Minibinder design against an FCP1 homology domain protein

The target is an FCP1 homology domain-containing protein from an unclassified Bacillota bacterium. Its site is mostly helical, with a hydrophobic patch beside a stretch rich in basic residues. All structures and outcomes here are computer predictions, and none was measured.

Target sequence: MINNIIFLDIDGVLNSDKYFSSIEDKEDTYTDPVAKLLLDIDMTKVKLLLKVVRISHAKIVISSTWRRMKLYPSIKEALINIGLPIVGETPFLEGQRGEEIRAYLADNQVDNFCIIDDEVFKDYQELEDNLIKTNFYQDGLTKEHANEVVKRLSK

Starting binder, 79 residues: DDDDDDDDKEAVKEADKELDEEMKQMRKKLKKLAKSPGPDSHKELLKYFKGQSKHIEANLDVMDKYDDDVDLDLDDDDN

Predicted complex (target, then binder):
Amino acid sequence: MINNIIFLDIDGVLNSDKYFSSIEDKEDTYTDPVAKLLLDIDMTKVKLLLKVVRISHAKIVISSTWRRMKLYPSIKEALINIGLPIVGETPFLEGQRGEEIRAYLADNQVDNFCIIDDEVFKDYQELEDNLIKTNFYQDGLTKEHANEVVKRLSK
Amino acid sequence: DDDDDDDDKEAVKEADKELDEEMKQMRKKLKKLAKSPGPDSHKELLKYFKGQSKHIEANLDVMDKYDDDVDLDLDDDDN
Repeated sequence: MINNIIFLDIDGVLNSDKYFSSIEDKEDTYTDPVAKLLLDIDMTKVKLLLKVVRISHAKIVISSTWRRMKLYPSIKEALINIGLPIVGETPFLEGQRGEEIRAYLADNQVDNFCIIDDEVFKDYQELEDNLIKTNFYQDGLTKEHANEVVKRLSK
Repeated sequence: DDDDDDDDKEAVKEADKELDEEMKQMRKKLKKLAKSPGPDSHKELLKYFKGQSKHIEANLDVMDKYDDDVDLDLDDDDN
């Protein structure tokens, strides 16, 4: 009965500047807003995350600003349908990412966790020990990051 | 006995390759639906993703079966 949680950012993790450069396609003819948003997600990163959550028996809690978007419920449903075990979202506390994560931890049973984020927020403080920092201006989530998540969640 | 590990590694490698192809096909479907102005495109998208989940799950099961304690085989390092 181990409750392993990944607090997941999206921008700079499931996408990157390299990804956006690779797709080159900036067509204004896209009319389905959910599909358009999902095209901002790099499916190779979704594959990495699918492998991580299975190996680590982990669940995902969304900490991303994406959780505030009107279309977020549709995005969440699509990601769950692919197979990602999204079980919740951090509460909104004015974008104070560390406090939002602490609030989730205070109200939920979490035995182990890591944070995947491309930013080091000022209010992380001790949470930096749980941070696996990606880089939006490089590759976002990498195989090396994924291996580190597995190590962190296996203790 | 050591050669059995090579067959397991090939099964994992093939499942990994099939997952890559599935992700590529999902992106192609997203592009098609993003361009199609229709009232059912959102519903078709969610249905398509749900339909693909069985194939994704099957390939992940292969990887779990043969890769249960190896962090370094998590990633696709044979480019």

The starting binder laid two helices across the site. Its M23, L30, L45 and F49 covered the patch formed by target A35, L38, L39, M43, A78 and I82, while its D16, D20, D61 and D64 formed salt bridges among target K47, K51 and R54. Each step mutated the best design so far, called the parent.

The first step, M23L with M26F in the binder's first helix, ranked worse than the parent. L23 still lay against target M43 and K47, and F26 against target I82. With the same partners retained, the contacts did not explain the drop.

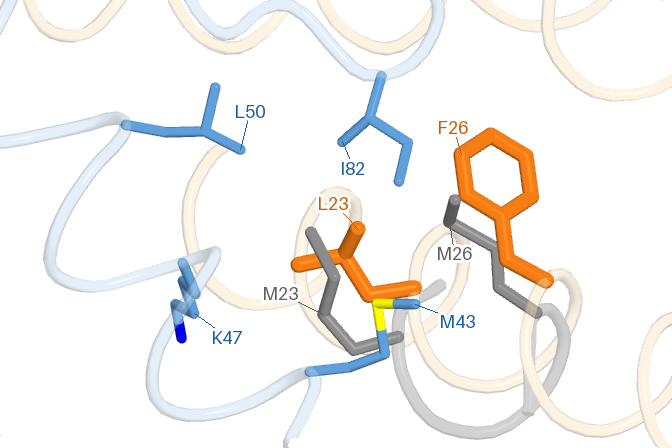
M23L and M26F with target M43, K47, L50 and I82; old side chains are gray, new ones orange and target residues blue. Only one of the repeated predictions is pictured each time, with dashes for its possible hydrogen bonds; the description keeps to bonds found in a majority of the models.

D75E, in the binder's tail loop, left computed binding about level. The aspartate had only grazed target K143 and N147, and the longer glutamate found no lasting partner. The parent was kept.

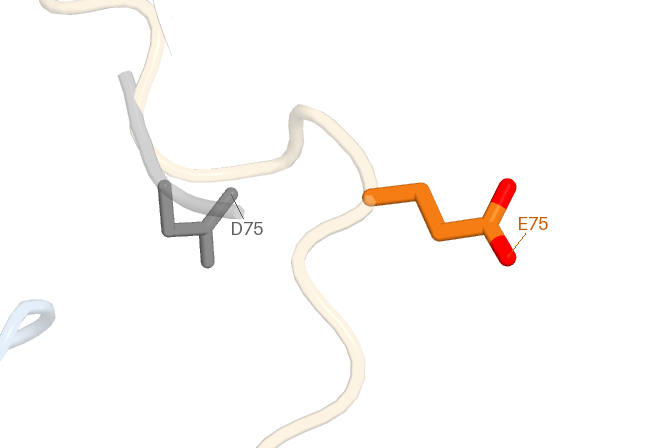
D75E, with the old binder laid onto the new pose and no target residue close enough to draw.

The combination of D20I, E57S and L60I scored far below the parent and could not be placed reliably on the target. Binder D20 had paired with target K47, E57 had brushed R54, and L60 had rested on L50, K51 and R54. Removing acids from a basic surface was a plausible cause, though no mutation was isolated.

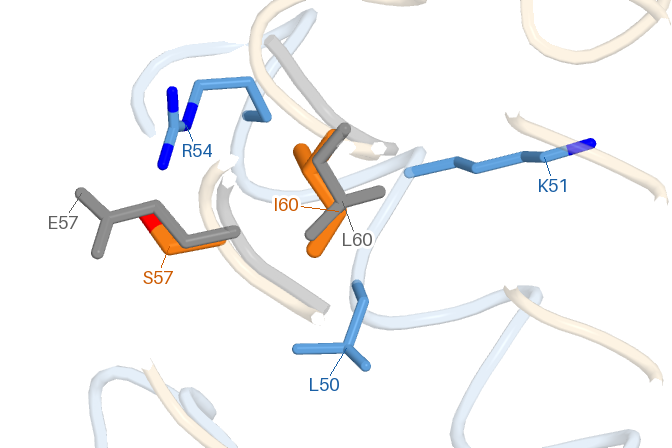
L60I and E57S with target L50, K51 and R54.

D76M made no real difference to the ranking and was not kept. This tail position went from a faint contact with target K143 to no stable one, so the methionine apparently found nothing to bury itself against.

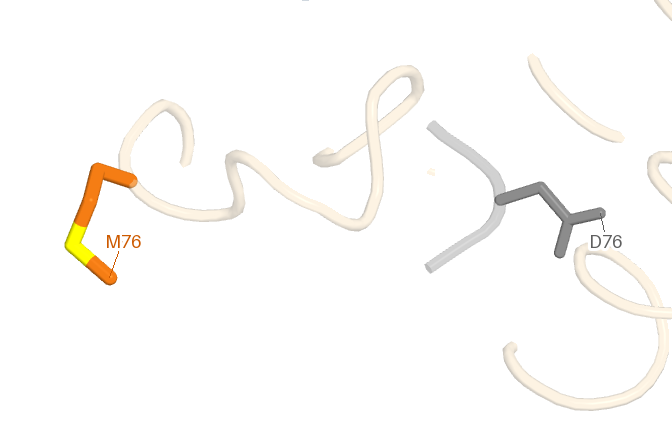
D76M, with the old binder laid onto the new pose and no target residue within drawing range.

L60V with L74F gave a poorer predicted binder. In the second helix, the shorter valine kept target L50 and R54 but no longer reached K51. In the tail, phenylalanine lost the leucine's hold on target K51, A146 and N147. Either loss of packing could have been responsible.

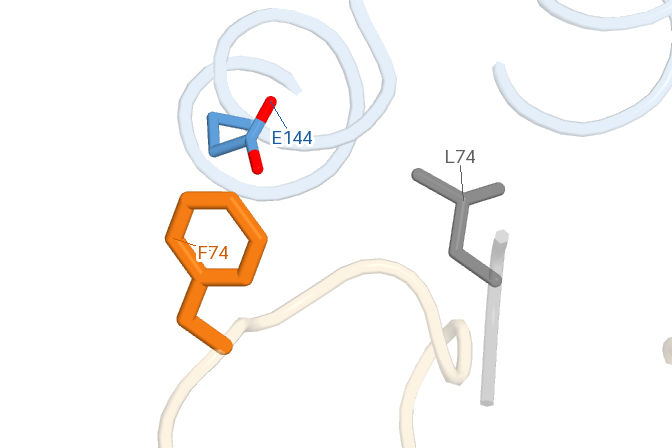
L74F with target E144, the old binder laid onto the new pose.

D71S scored about the same as the parent, which stayed in place. Aspartate and serine both only skimmed target N147, suggesting that this tail charge mattered little.

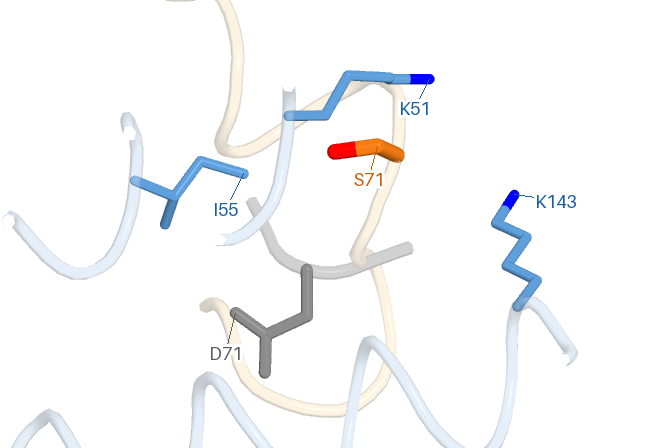
D71S with target K51, I55 and K143, the old binder laid onto the new pose.

With D16N, M23Q and D71S together, computed binding went down sharply and no trustworthy pose emerged. Binder D16 had formed salt bridges with target K47 and K51, and M23 had lain against M43 and K47. Since D71S alone had been neutral, suspicion fell on the lost charge or on the polar glutamine at a hydrophobic contact.

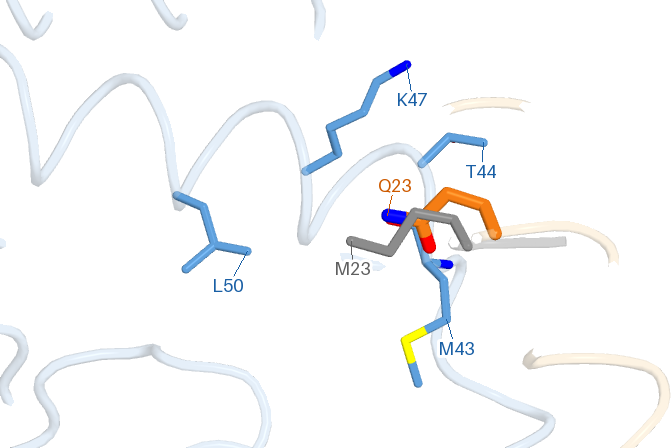
M23Q with target M43, T44, K47 and L50.

I56W and D61E, both in the second helix, ranked far worse, with the binder's placement left uncertain. I56 had lightly touched target L50 and I82, and D61 had paired with R54. Glutamate preserved the charge, making the bulky tryptophan the likelier problem, but neither was tried alone.

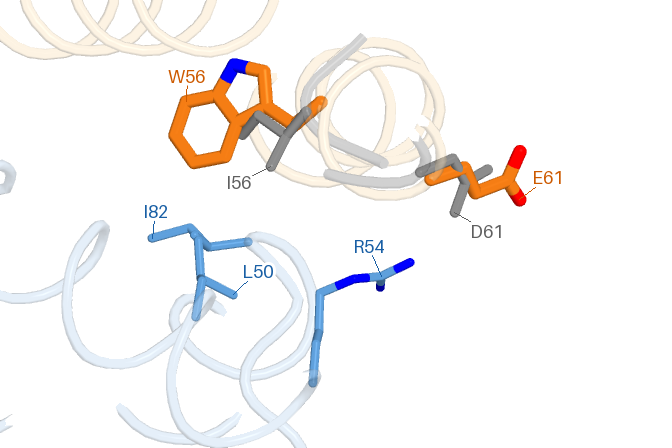
I56W and D61E with target L50, R54 and I82.

D16N with D73M scored above the parent and replaced it. N16 traded salt bridges for hydrogen bonds to the same target lysines, K47 and K51. Where D73 had only grazed K51, M73 hydrogen-bonded to it through the backbone and leaned on target I55. Binder D75 and D76 also gained salt bridges to target K143 and K47, respectively. A better anchored tail may explain the gain, although credit belonged to the pair. Tolerance of N16 also pointed to M23Q in the earlier triple mutant.

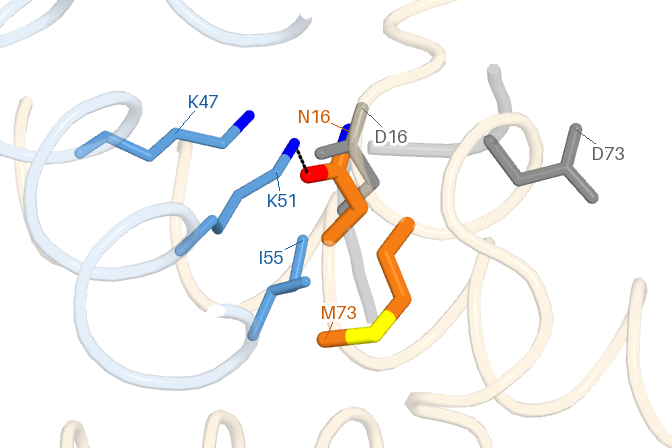
D16N and D73M with target K47, K51 and I55.

S36E with F49Y ranked worse than this new parent. Position 36, in the loop between the binder's helices, had no persistent target contact before or after. Y49 kept target A78 and I82 and exchanged N81 for L38, bringing a hydroxyl to a largely nonpolar surface.

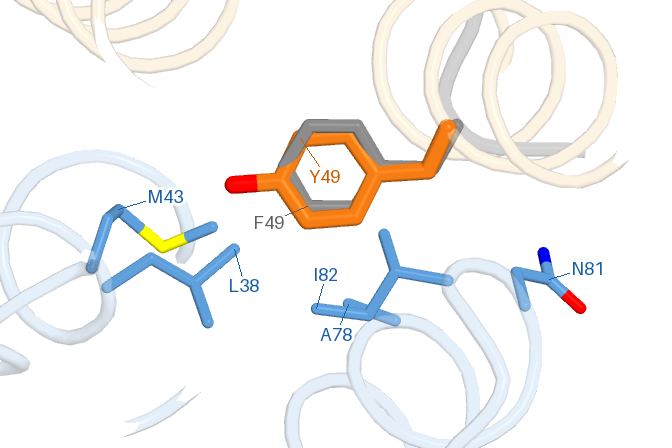
F49Y with target L38, M43, A78, N81 and I82.

A34M, at the end of the first helix, was a much poorer predicted binder. Alanine had nestled against target Y30 and A35, with a backbone-to-backbone hydrogen bond to T31. Methionine kept Y30 and reached L39 but lost A35 and that bond, while binder K31 lost its salt bridge to target D25. The larger side chain probably prevented a close approach of the backbones.

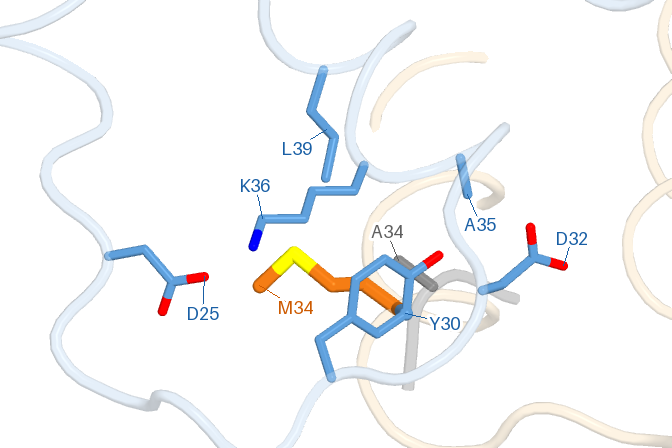
A34M with target D25, Y30, D32, A35, K36 and L39.

F49Y on its own scored below the parent. Tyrosine again held target A78 and I82 and lost N81. The added hydroxyl was thus enough to do harm, perhaps because it is costly to bury without a good hydrogen-bond partner.

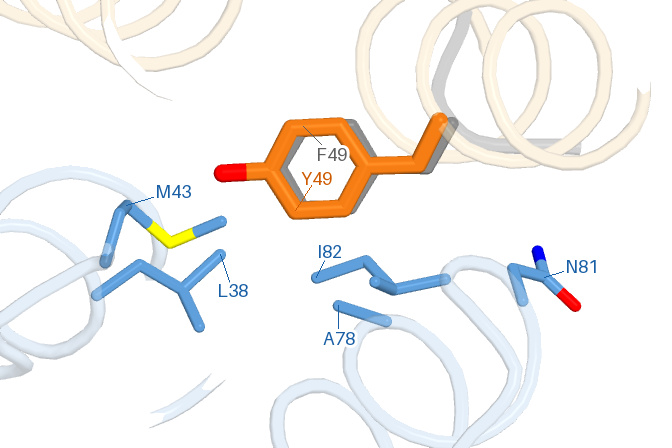
F49Y with target L38, M43, A78, N81 and I82.

Computed binding went down with D20E, L60M and D75L. E20 lost the salt bridge to target K47 despite keeping its charge, and L75 gave up the one to K143. M60 retained the leucine's partners, target L50, K51 and R54. The broken ion pairs offered the simplest explanation, though the effects were not separated.

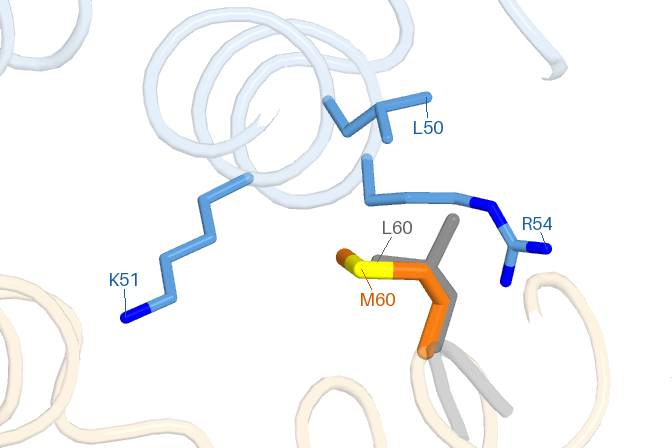
L60M with target L50, K51 and R54.

M23P, I56L and E57I together ranked far worse and yielded no dependable complex. M23 had contacted target M43 and K47, whereas I56 and E57 had made only glancing contacts. Proline lacks the backbone NH that a helix needs, so it may have disrupted the first helix as well as removing the methionine's packing.

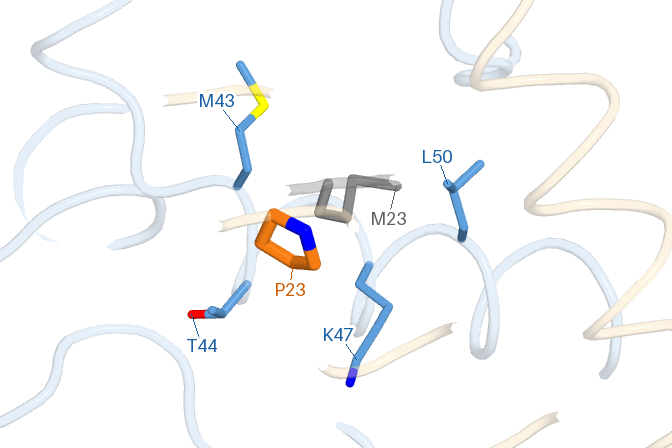
M23P with target M43, T44, K47 and L50.

H42L, early in the second helix, ranked better and became the parent. Histidine had touched target V34; leucine kept that contact and added S74, while binder P37 settled against target D32. A nonpolar side chain probably suited the neighboring valine better than a polar ring did.

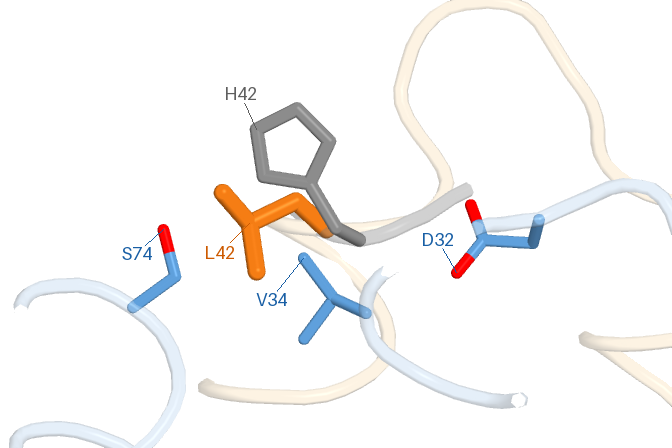
H42L with target D32, V34 and S74.

F49A with L72I was a poorer predicted binder. Alanine touched only target N81, giving up the ring's contacts with A78 and I82. Tail position 72 had no regular target partner in either form, so the uncovered hydrophobic surface was the likelier cause.

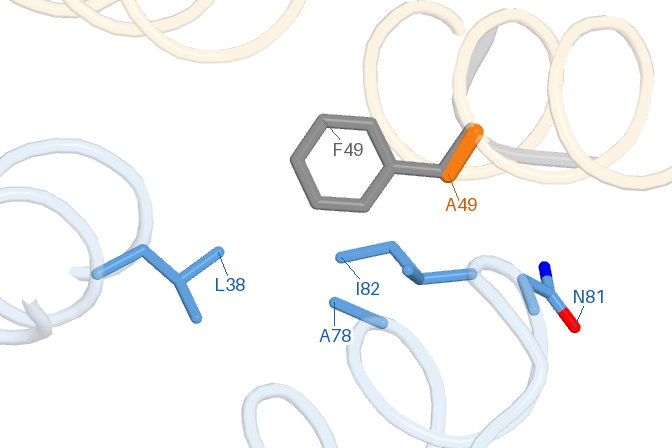
F49A with target L38, A78, N81 and I82.

Computed binding went up with M26I, S53H and V70Y, and all were carried forward. In the second helix, S53 had reached only target I82, while H53 spanned N81, I82 and G83. I26 kept target M43 but let go of I82, and Y70 kept I55 but let go of V150. Binder F49 also gained target L38. Broader coverage by histidine was an appealing explanation, but it was not tested alone.

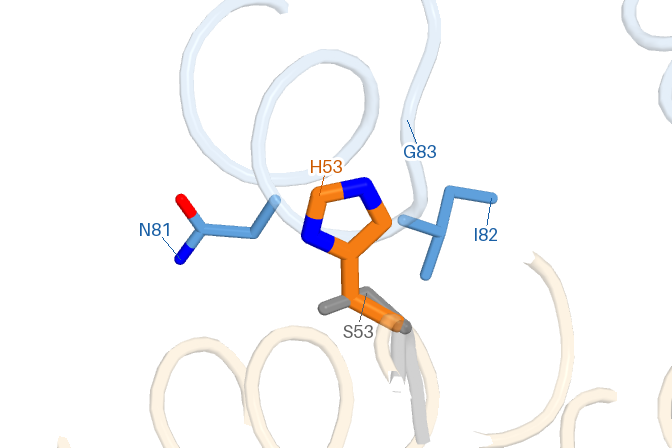
S53H with target N81, I82 and G83.

L33A, F49A and D69G scored far below that parent. Binder position 33 remained marginal to target D32 and A35, and position 69 stayed without a stable contact. A49 touched target N81 and I82 but lost L38 and A78, and nearby binder S41, L42 and L45 also lost contacts. Removing the ring may have loosened this end of the second helix, though the other mutations could have contributed.

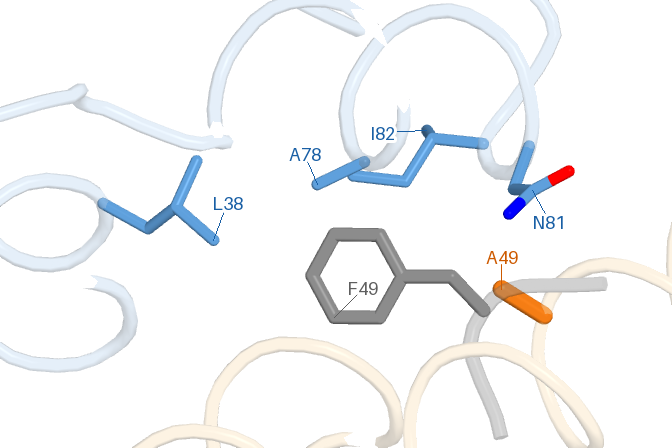
F49A with target L38, A78, N81 and I82.

The best design overall carried D16N, M26I, H42L, S53H, V70Y and D73M. It ranked far better than the start, and its interface was predicted with confidence.

Final binder: DDDDDDDDKEAVKEANKELDEEMKQIRKKLKKLAKSPGPDSLKELLKYFKGQHKHIEANLDVMDKYDDDYDLMLDDDDN

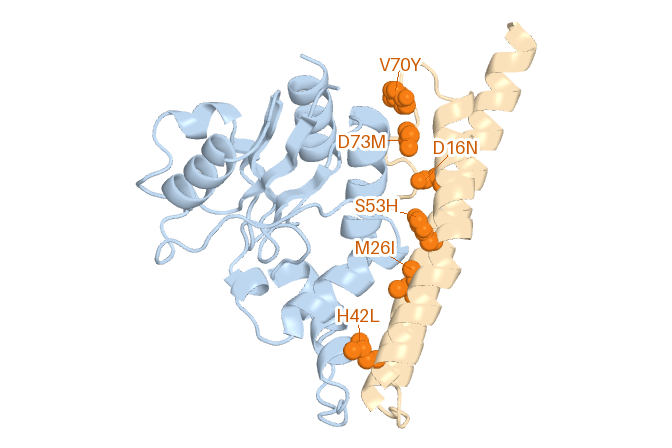
The whole final complex, with the target pale blue, the binder pale orange and side chains that differ from the start as orange spheres.

The predictions favor nonpolar cover for the target's hydrophobic patch. Binder F49 sat over target L38, A78 and I82, and every variant with tyrosine or alanine there ranked worse. Binder M23 met target M43, and its replacements all fared worse, though always alongside other mutations. Binder L30 and L45 completed this surface but were never varied. At its edges, the predictions favor leucine at binder position 42, against target V34, and a small alanine at position 34, where the backbones meet.

Along the basic stretch, they favor keeping binder D20 opposite target K47 and acids at positions 57, 61 and 64 around target R54, with binder L60 against target L50 and K51. A neutral hydrogen-bonding residue sufficed at position 16. Binder M73 and Y70 near target I55, and H53 near I82, each arrived in a combination that ranked better, while tail residues L74 and D75 reached target A146 and K143, respectively. The changes to avoid are extra bulk at binder position 34, a hydroxyl or a lost ring at 49 and, less certainly, a polar residue or proline at 23 or the loss of the salt bridge from D20.